Fitting an antibody to a charged helical surface

A site with hydrophobic side chains beside a cluster of charges poses a double problem: a binder has to cover the nonpolar surface while compensating every charged group it takes out of water. The target here, a periplasmic heavy metal sensor from Prevotellaceae, presented such a site on its helices, and the binder was an antibody Fv.

Target sequence: MNKTCVQRMITLFIGLLLTEILAAQPKEGFDPERFQADLEQFITAEAVLTAQEAAIFFPVYREMRKEQYAIFGQMKRYRFTDVTDDKASHKAIEEKDKLDIQIKELQQKYHDKFMKLLPAGKVLKIIKAEDKFHRQAFRRMAKRKPH

Starting antibody: VH: EVQLVESGGGLIQPGGSLRLSCVVSGFPLSMYMNSWIRQAPGKGLEWVSVILFDGRARYADSVKGRFTISRDSSQNTLYLQMNSLRAEDTAVYYCARSQLYIDAWGQGTLVTVSS VL: DIQMTQSPSPLSASVGDRVTITCQASQDIKQELNWYQQKPGKAPKLLIHDATKLHAGVPSRFSGSGSGTDFTFTISSLQPEDIATYYCQQDYSNIYTFGGGTKVEIK

Structure prediction before any mutation:
Amino acid sequence: MNKTCVQRMITLFIGLLLTEILAAQPKEGFDPERFQADLEQFITAEAVLTAQEAAIFFPVYREMRKEQYAIFGQMKRYRFTDVTDDKASHKAIEEKDKLDIQIKELQQKYHDKFMKLLPAGKVLKIIKAEDKFHRQAFRRMAKRKPH
Amino acid sequence: EVQLVESGGGLIQPGGSLRLSCVVSGFPLSMYMNSWIRQAPGKGLEWVSVILFDGRARYADSVKGRFTISRDSSQNTLYLQMNSLRAEDTAVYYCARSQLYIDAWGQGTLVTVSS
Amino acid sequence: DIQMTQSPSPLSASVGDRVTITCQASQDIKQELNWYQQKPGKAPKLLIHDATKLHAGVPSRFSGSGSGTDFTFTISSLQPEDIATYYCQQDYSNIYTFGGGTKVEIK
Repeated sequence: MNKTCVQRMITLFIGLLLTEILAAQPKEGFDPERFQADLEQFITAEAVLTAQEAAIFFPVYREMRKEQYAIFGQMKRYRFTDVTDDKASHKAIEEKDKLDIQIKELQQKYHDKFMKLLPAGKVLKIIKAEDKFHRQAFRRMAKRKPH
Repeated sequence: EVQLVESGGGLIQPGGSLRLSCVVSGFPLSMYMNSWIRQAPGKGLEWVSVILFDGRARYADSVKGRFTISRDSSQNTLYLQMNSLRAEDTAVYYCARSQLYIDAWGQGTLVTVSS
Repeated sequence: DIQMTQSPSPLSASVGDRVTITCQASQDIKQELNWYQQKPGKAPKLLIHDATKLHAGVPSRFSGSGSGTDFTFTISSLQPEDIATYYCQQDYSNIYTFGGGTKVEIK
């Protein structure tokens, strides 16, 4: 597995995890709508999207994000399973693995949809911009003091 | 209200040429991919052509080299130029729009290719 | 070319029956399949997109399932207004292909 493949796996989970963590914190300056707007602005600038390209792309992108959060939210049962209960733990592992596969299948599905809307080279620039945004957001968060 | 209105159909002899128009309203043409689909009398639907968001065109093998799809976004009009017409091109021609899937159709215009 | 094979054709059923139409693609098209209804003398109308997603305003008695190469369209309880020809259509690669159609008639 090369560095690029590992980075994409880490960035996807980091992006989903960051959004869930920030949304779960007390409301001290975090605005999920502003975070989404900053992400879209960054993608637009970094991937050099025209106004028409952005108007075509972002509605479908937001649909993907909504579905991703719905799947990611189902992972709550895994987090609260009592590890001393072997039968419940076995089932929680099976559910987690199924949800992880669903997240990757969803990503593939929407990448195919993006390529219907835009040339594949533009779609690749968008994917790289998203990865960069999440890496930068994670580094800024990691430098802050814990709550 | 979303509307697509085809025109330009009629009776033409084999080997002739015809240009179909589709005037759209309720949406900007450039924000959708636009297609022509035809249906021969008593037959099923057959895709003919699509123009993509960036202006690239695709054609069914049966019409490639004879038909040309184009659009004028300032007039909200899609065109199909049909050359070297054959009897098997006789059909109702529909225009349609899509972003990911076709979600609106016109009512069609009849093209009859007969001697 | 992605070929779409649709069955049965035609289909006769009674009001209230469960109606099932199948569609097979010649290659894996994932979930890039749509279902259309066409009544005589009218343009086709979208019922289902992405194999399973009901288009806005479409009655819930219509449903779709499947992925890959095998797809199913179902009317849970046939109504008189459902007499029409039904088409599957793939849009996997911006080259569209329709199934041959299934004419649904009342016995």

All structures and effects on binding described here were predicted by a model, and none was measured in a laboratory. Numbering is sequential along each chain. Antibody residues are marked VH or VL, and unmarked residues belong to the target.

In the starting design, VH loops covered the hydrophobic I56, V60 and L117, while VL loops faced the charged K109, D112, K113 and K116. Each round was compared with the baseline, the best design up to that point, and its mutations were kept only if they improved on it.

Round 1 combined VH F53M/VL D50H. The phenylalanine had rested against I56 and L117, and the aspartate had formed a salt bridge with K113. The pair was predicted to be severely damaging. The model could not place the variant reliably, so no new contacts could be read. Losing the ring, the charge or both may have been responsible.

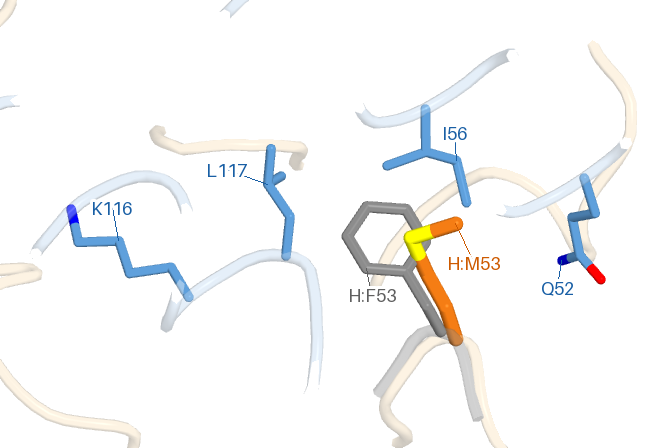
VH F53M, overlaid on the earlier pose near Q52, I56, K116 and L117, with the old side chain in gray, the new one in orange and target residues in blue. Throughout, dashed lines are the polar contacts of just the one model drawn; the text goes by what most predictions agree on, which may be fewer bonds.

Round 2 made VL E32N in CDR-L1, where the glutamate had formed salt bridges with K113 and K116. The mutation was computed to be favorable and entered the baseline. Asparagine hydrogen-bonded to K116, although VL K53 now lay near the like-charged K113. These contacts did not explain the gain on their own; perhaps a neutral amide cost less to bury here than a carboxylate.

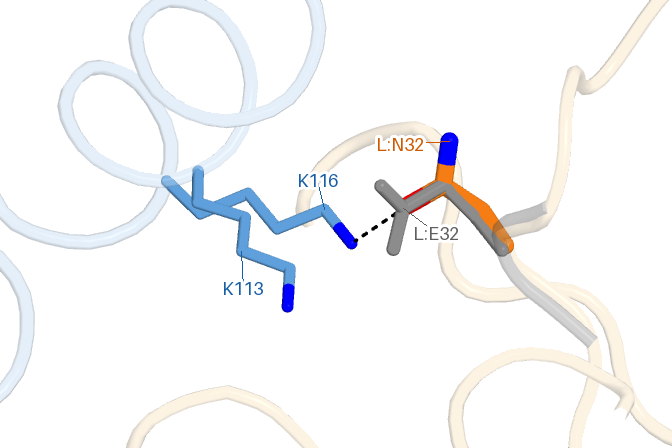
VL E32N beside target residues K113 and K116.

Round 3 tried VH S30I/R56S, at positions that had only grazed Q52 and P119, respectively. The variant ranked about level with the baseline and was not kept. VH I30 made a backbone hydrogen bond with Q52, as did VH F53, while VH S56 had no lasting contact. Both mutated positions seemed peripheral.

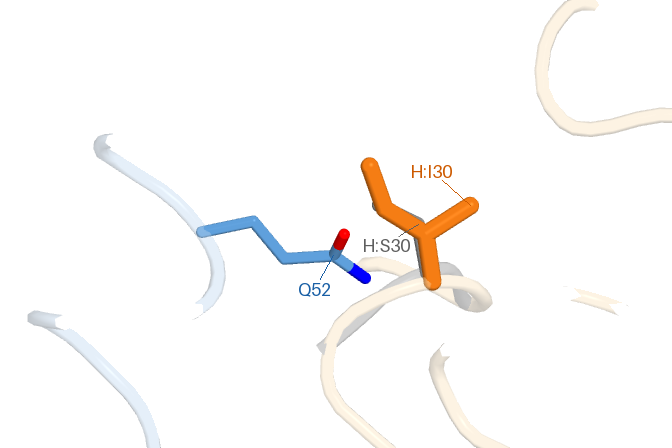
VH S30I beside target residue Q52.

Round 4 introduced VH F53Y/VL D91E. The phenylalanine had touched I56 and L117, and the aspartate had held K116 through a salt bridge and a backbone hydrogen bond. This design ranked far lower. Yet both replacements preserved those interactions, and tyrosine also reached L118, so the contacts gave no explanation. The added hydroxyl or the longer acid may have strained the fit.

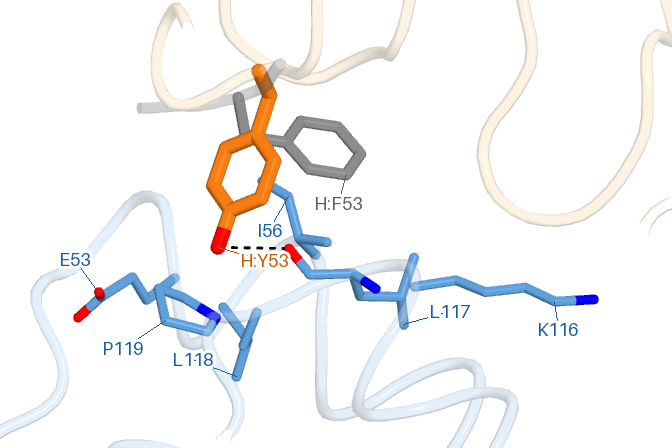
VH F53Y among target residues I56, L117, L118 and their neighbors.

Round 5 tested VL K30S, replacing a lysine that had paired with D112. The mutation was predicted to be tolerated, without a gain, and lysine stayed. Serine made no steady contact, which suggested that the salt bridge had contributed little overall, as is common for charges exposed to water.

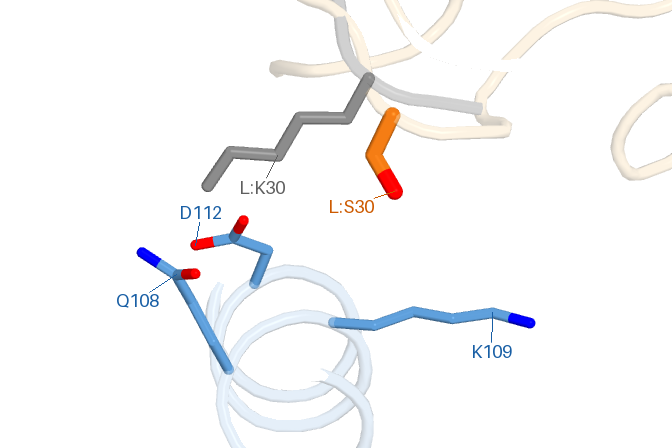
VL K30S near target residues Q108, K109 and D112.

Round 6 made VH F53P alone, changing the CDR-H2 ring that lay on I56 and L117. It was computed to be unfavorable. Proline still touched I56 and made a backbone hydrogen bond with Q52, but no longer reached L117. The smaller side chain probably covered too little of the hydrophobic patch, and it may also have constrained the loop.

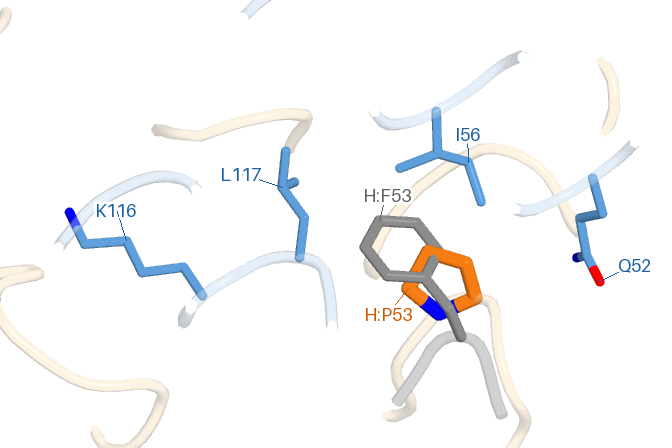
VH F53P with target residues Q52, I56, K116 and L117.

Round 7 used VH S30D to put an acid where serine had brushed Q52. The ranking was essentially unchanged, and the baseline stood. Aspartate hydrogen-bonded to Q52, VH F53 gained contact with E53 and L118, and VH R56 settled against P119. These additions around the rim apparently brought no net benefit.

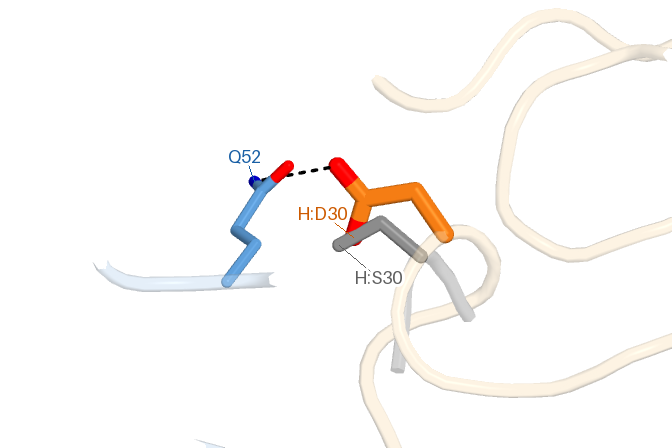
VH S30D next to target residue Q52.

Round 8 joined VH M31R/VL D50Q. The methionine had leaned on Q52 and A55, and the aspartate had paired with K113. The variant ranked lower. Arginine retained only the A55 contact, and glutamine turned the salt bridge into a hydrogen bond. Either loss could have accounted for the decline.

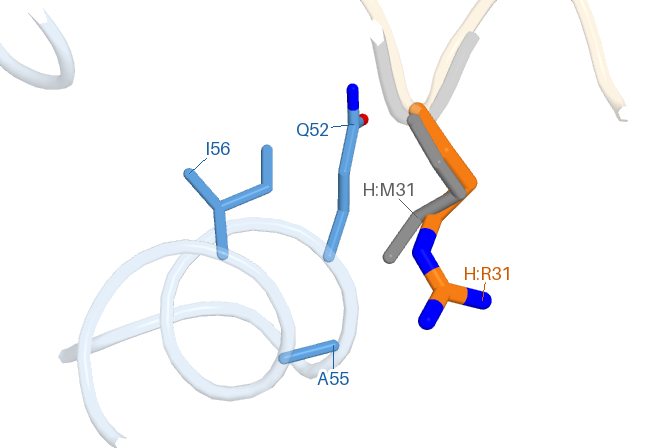
VH M31R near target residues Q52, A55 and I56.

Round 9 brought in VL Q31D/N94W, where the old residues had lightly touched K109 and K116, respectively. The pair was computed to be neutral and was set aside. Aspartate formed salt bridges with K109 and K113, and tryptophan lay against K116, but VH M31 lost contact with A55. That loss, or the cost of stripping water from the charges, may have offset the new interactions.

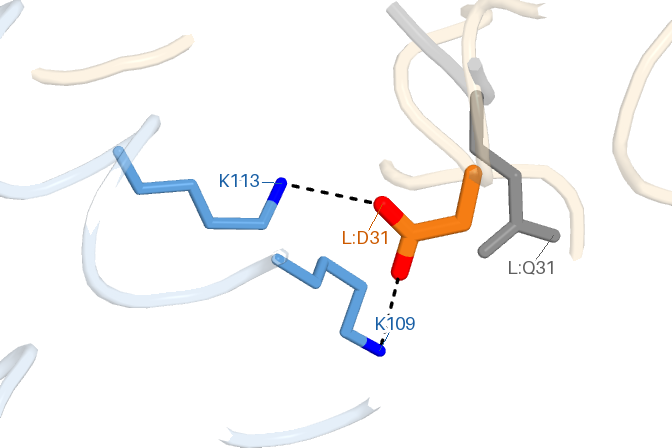
VL Q31D with target residues K109 and K113.

Round 10 combined VH S30K/VL N32D. The serine had skimmed Q52, and the asparagine had hydrogen-bonded to K116. The combination was predicted to be damaging. Lysine made a backbone hydrogen bond with Q52 and aspartate formed a salt bridge with K116, while the bridge from VL K30 to D112 disappeared. The return of an acid to VL position 32 was a plausible cause, though this round did not isolate it.

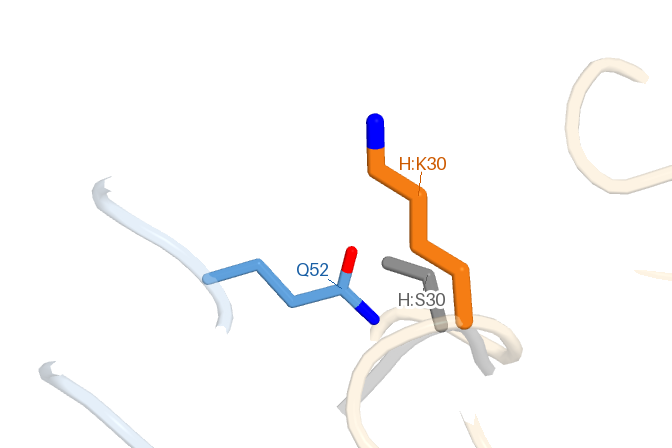
VH S30K alongside target residue Q52.

Round 11 applied VH F53G/R56Y, changing the phenylalanine on I56 and L117 and the arginine at the edge of P119. The result was computed to be strongly unfavorable. No dependable binding geometry emerged. Removing the ring likely left the patch uncovered, in line with the proline result, but the tyrosine could also have contributed.

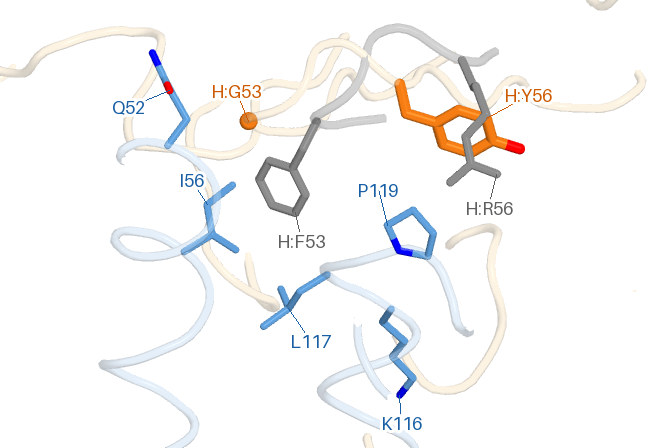
VH F53G/R56Y with target residues Q52, I56, K116, L117 and P119.

Round 12 tested VH L100V/VL D50L. The CDR-H3 leucine had nestled among V60, K113, K116 and L117, and the aspartate had balanced the charge of K113. The design ranked far below the baseline. Its position on the target was too uncertain to assign contacts. Valine may have been too short to fill the space, or K113 may have been left without a polar partner.

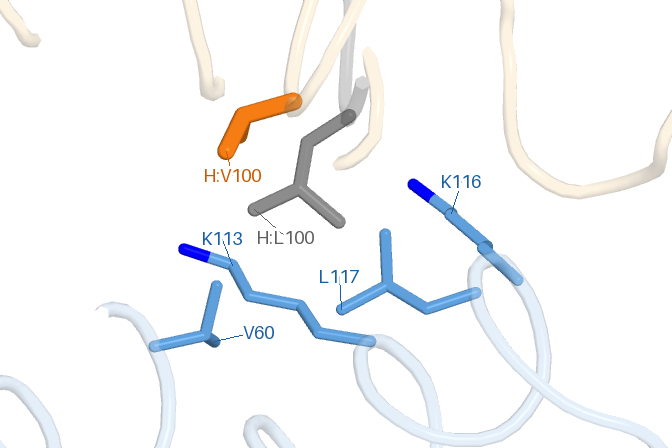
VH L100V, overlaid on the earlier pose among target residues V60, K113, K116 and L117.

Round 13 made VH S30Y, again at the serine that scarcely met Q52. It was predicted to be tolerated but no better, and serine remained. Tyrosine packed against Q52 and made a backbone hydrogen bond with it. With isoleucine, aspartate and tyrosine all accepted, this position appeared to have little preference.

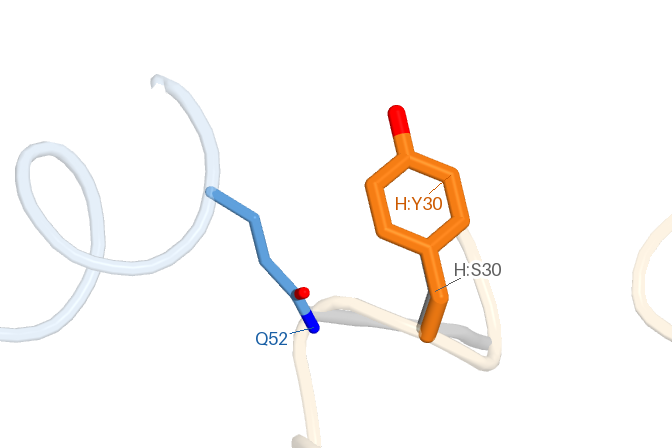
VH S30Y near target residue Q52.

Round 14 introduced VH P28D/Q99Y. The proline had made no regular contact, and the glutamine had only just reached L117. The pair was predicted to be advantageous, and both mutations joined the baseline. Tyrosine packed against I56, V60 and L117 and hydrogen-bonded to the backbone of I56, although VH L100 lost its contact with K116. Aspartate did not engage the target. Fuller coverage of the hydrophobic patch was therefore the likelier reason, but neither mutation was tested alone.

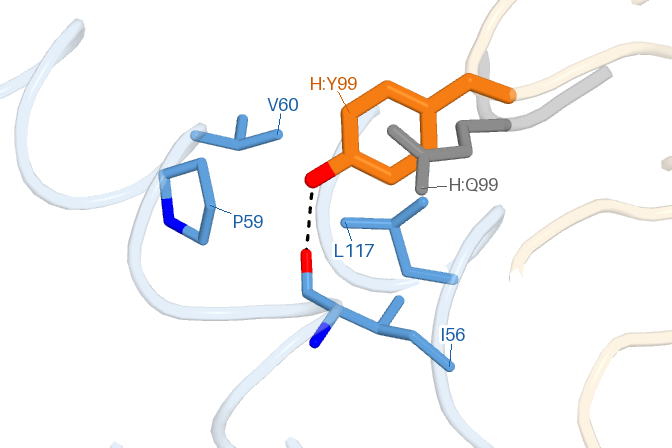
VH Q99Y with target residues I56, P59, V60 and L117.

Round 15 examined VL N32D by itself, replacing the amide that hydrogen-bonded to K116. It ranked lower, and asparagine was retained. Aspartate formed a salt bridge with K116, but VL K30 lost its packing against D112, and VL K53 moved near K113. Asparagine had now outranked both acids at this position. Burial of a negative charge, perhaps with repulsion from nearby D112, probably cost more than the salt bridge returned.

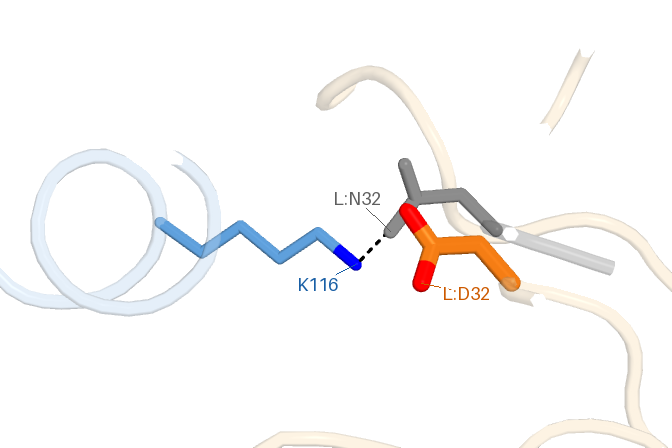
VL N32D beside target residue K116.

Round 16 combined VH L52R/VL K30R. The leucine had lacked a stable contact, while the lysine had packed against D112 and formed a salt bridge with it. The pair was computed to be favorable and was adopted. VH R52 hydrogen-bonded to the backbone of M115 and K116. VL R30 kept the D112 interactions and added packing and a hydrogen bond with Q108, and VL N32 gained a hydrogen bond to D112. Arginine's reach and multiple hydrogen bond donors may have helped at either position, but the two effects could not be separated.

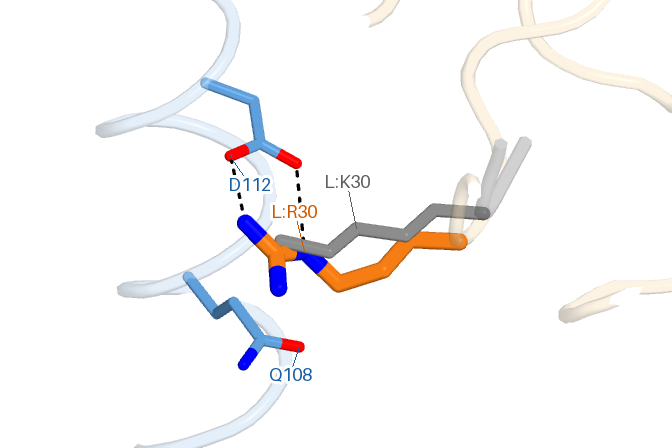
VL K30R with target residues Q108 and D112.

The best design overall carried VH P28D/L52R/Q99Y and VL K30R/E32N. It ranked far higher than the starting antibody, and its interface was predicted with moderate confidence.

Final antibody: VH: EVQLVESGGGLIQPGGSLRLSCVVSGFDLSMYMNSWIRQAPGKGLEWVSVIRFDGRARYADSVKGRFTISRDSSQNTLYLQMNSLRAEDTAVYYCARSYLYIDAWGQGTLVTVSS VL: DIQMTQSPSPLSASVGDRVTITCQASQDIRQNLNWYQQKPGKAPKLLIHDATKLHAGVPSRFSGSGSGTDFTFTISSLQPEDIATYYCQQDYSNIYTFGGGTKVEIK

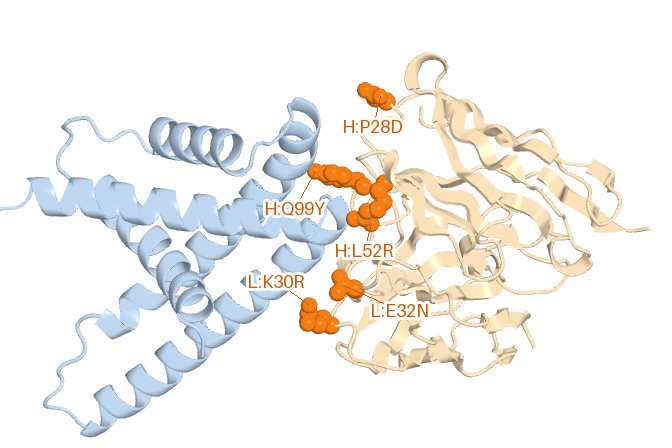
The final complex, with the target in pale blue, the antibody in pale orange and the side chains that differ from the start as orange spheres.

For this target, the predictions favored large hydrophobic side chains over I56, V60 and L117, supplied by VH F53, VH Y99 and VH L100, with VH M31 alongside on A55 and I56. Around the charged helix, they favored the short acids VL D50 and VL D91 opposite K113 and K116, a neutral amide at VL N32, and long hydrogen bond donors at VL R30 and VH R52. Single mutations supported VH F53 and VL N32 directly, whereas the other preferences were inferred from pairs.

The predictions argued against an acid at VL position 32, and every variant that replaced VH F53 or VL D50 ranked lower. Extra contacts from VH position 30 or VL positions 31 and 94 brought no evident gain. The favored binder kept the hydrophobic patch well covered and hydrogen-bonded to the nearby target backbone, without adding an acid wherever a lysine was within reach.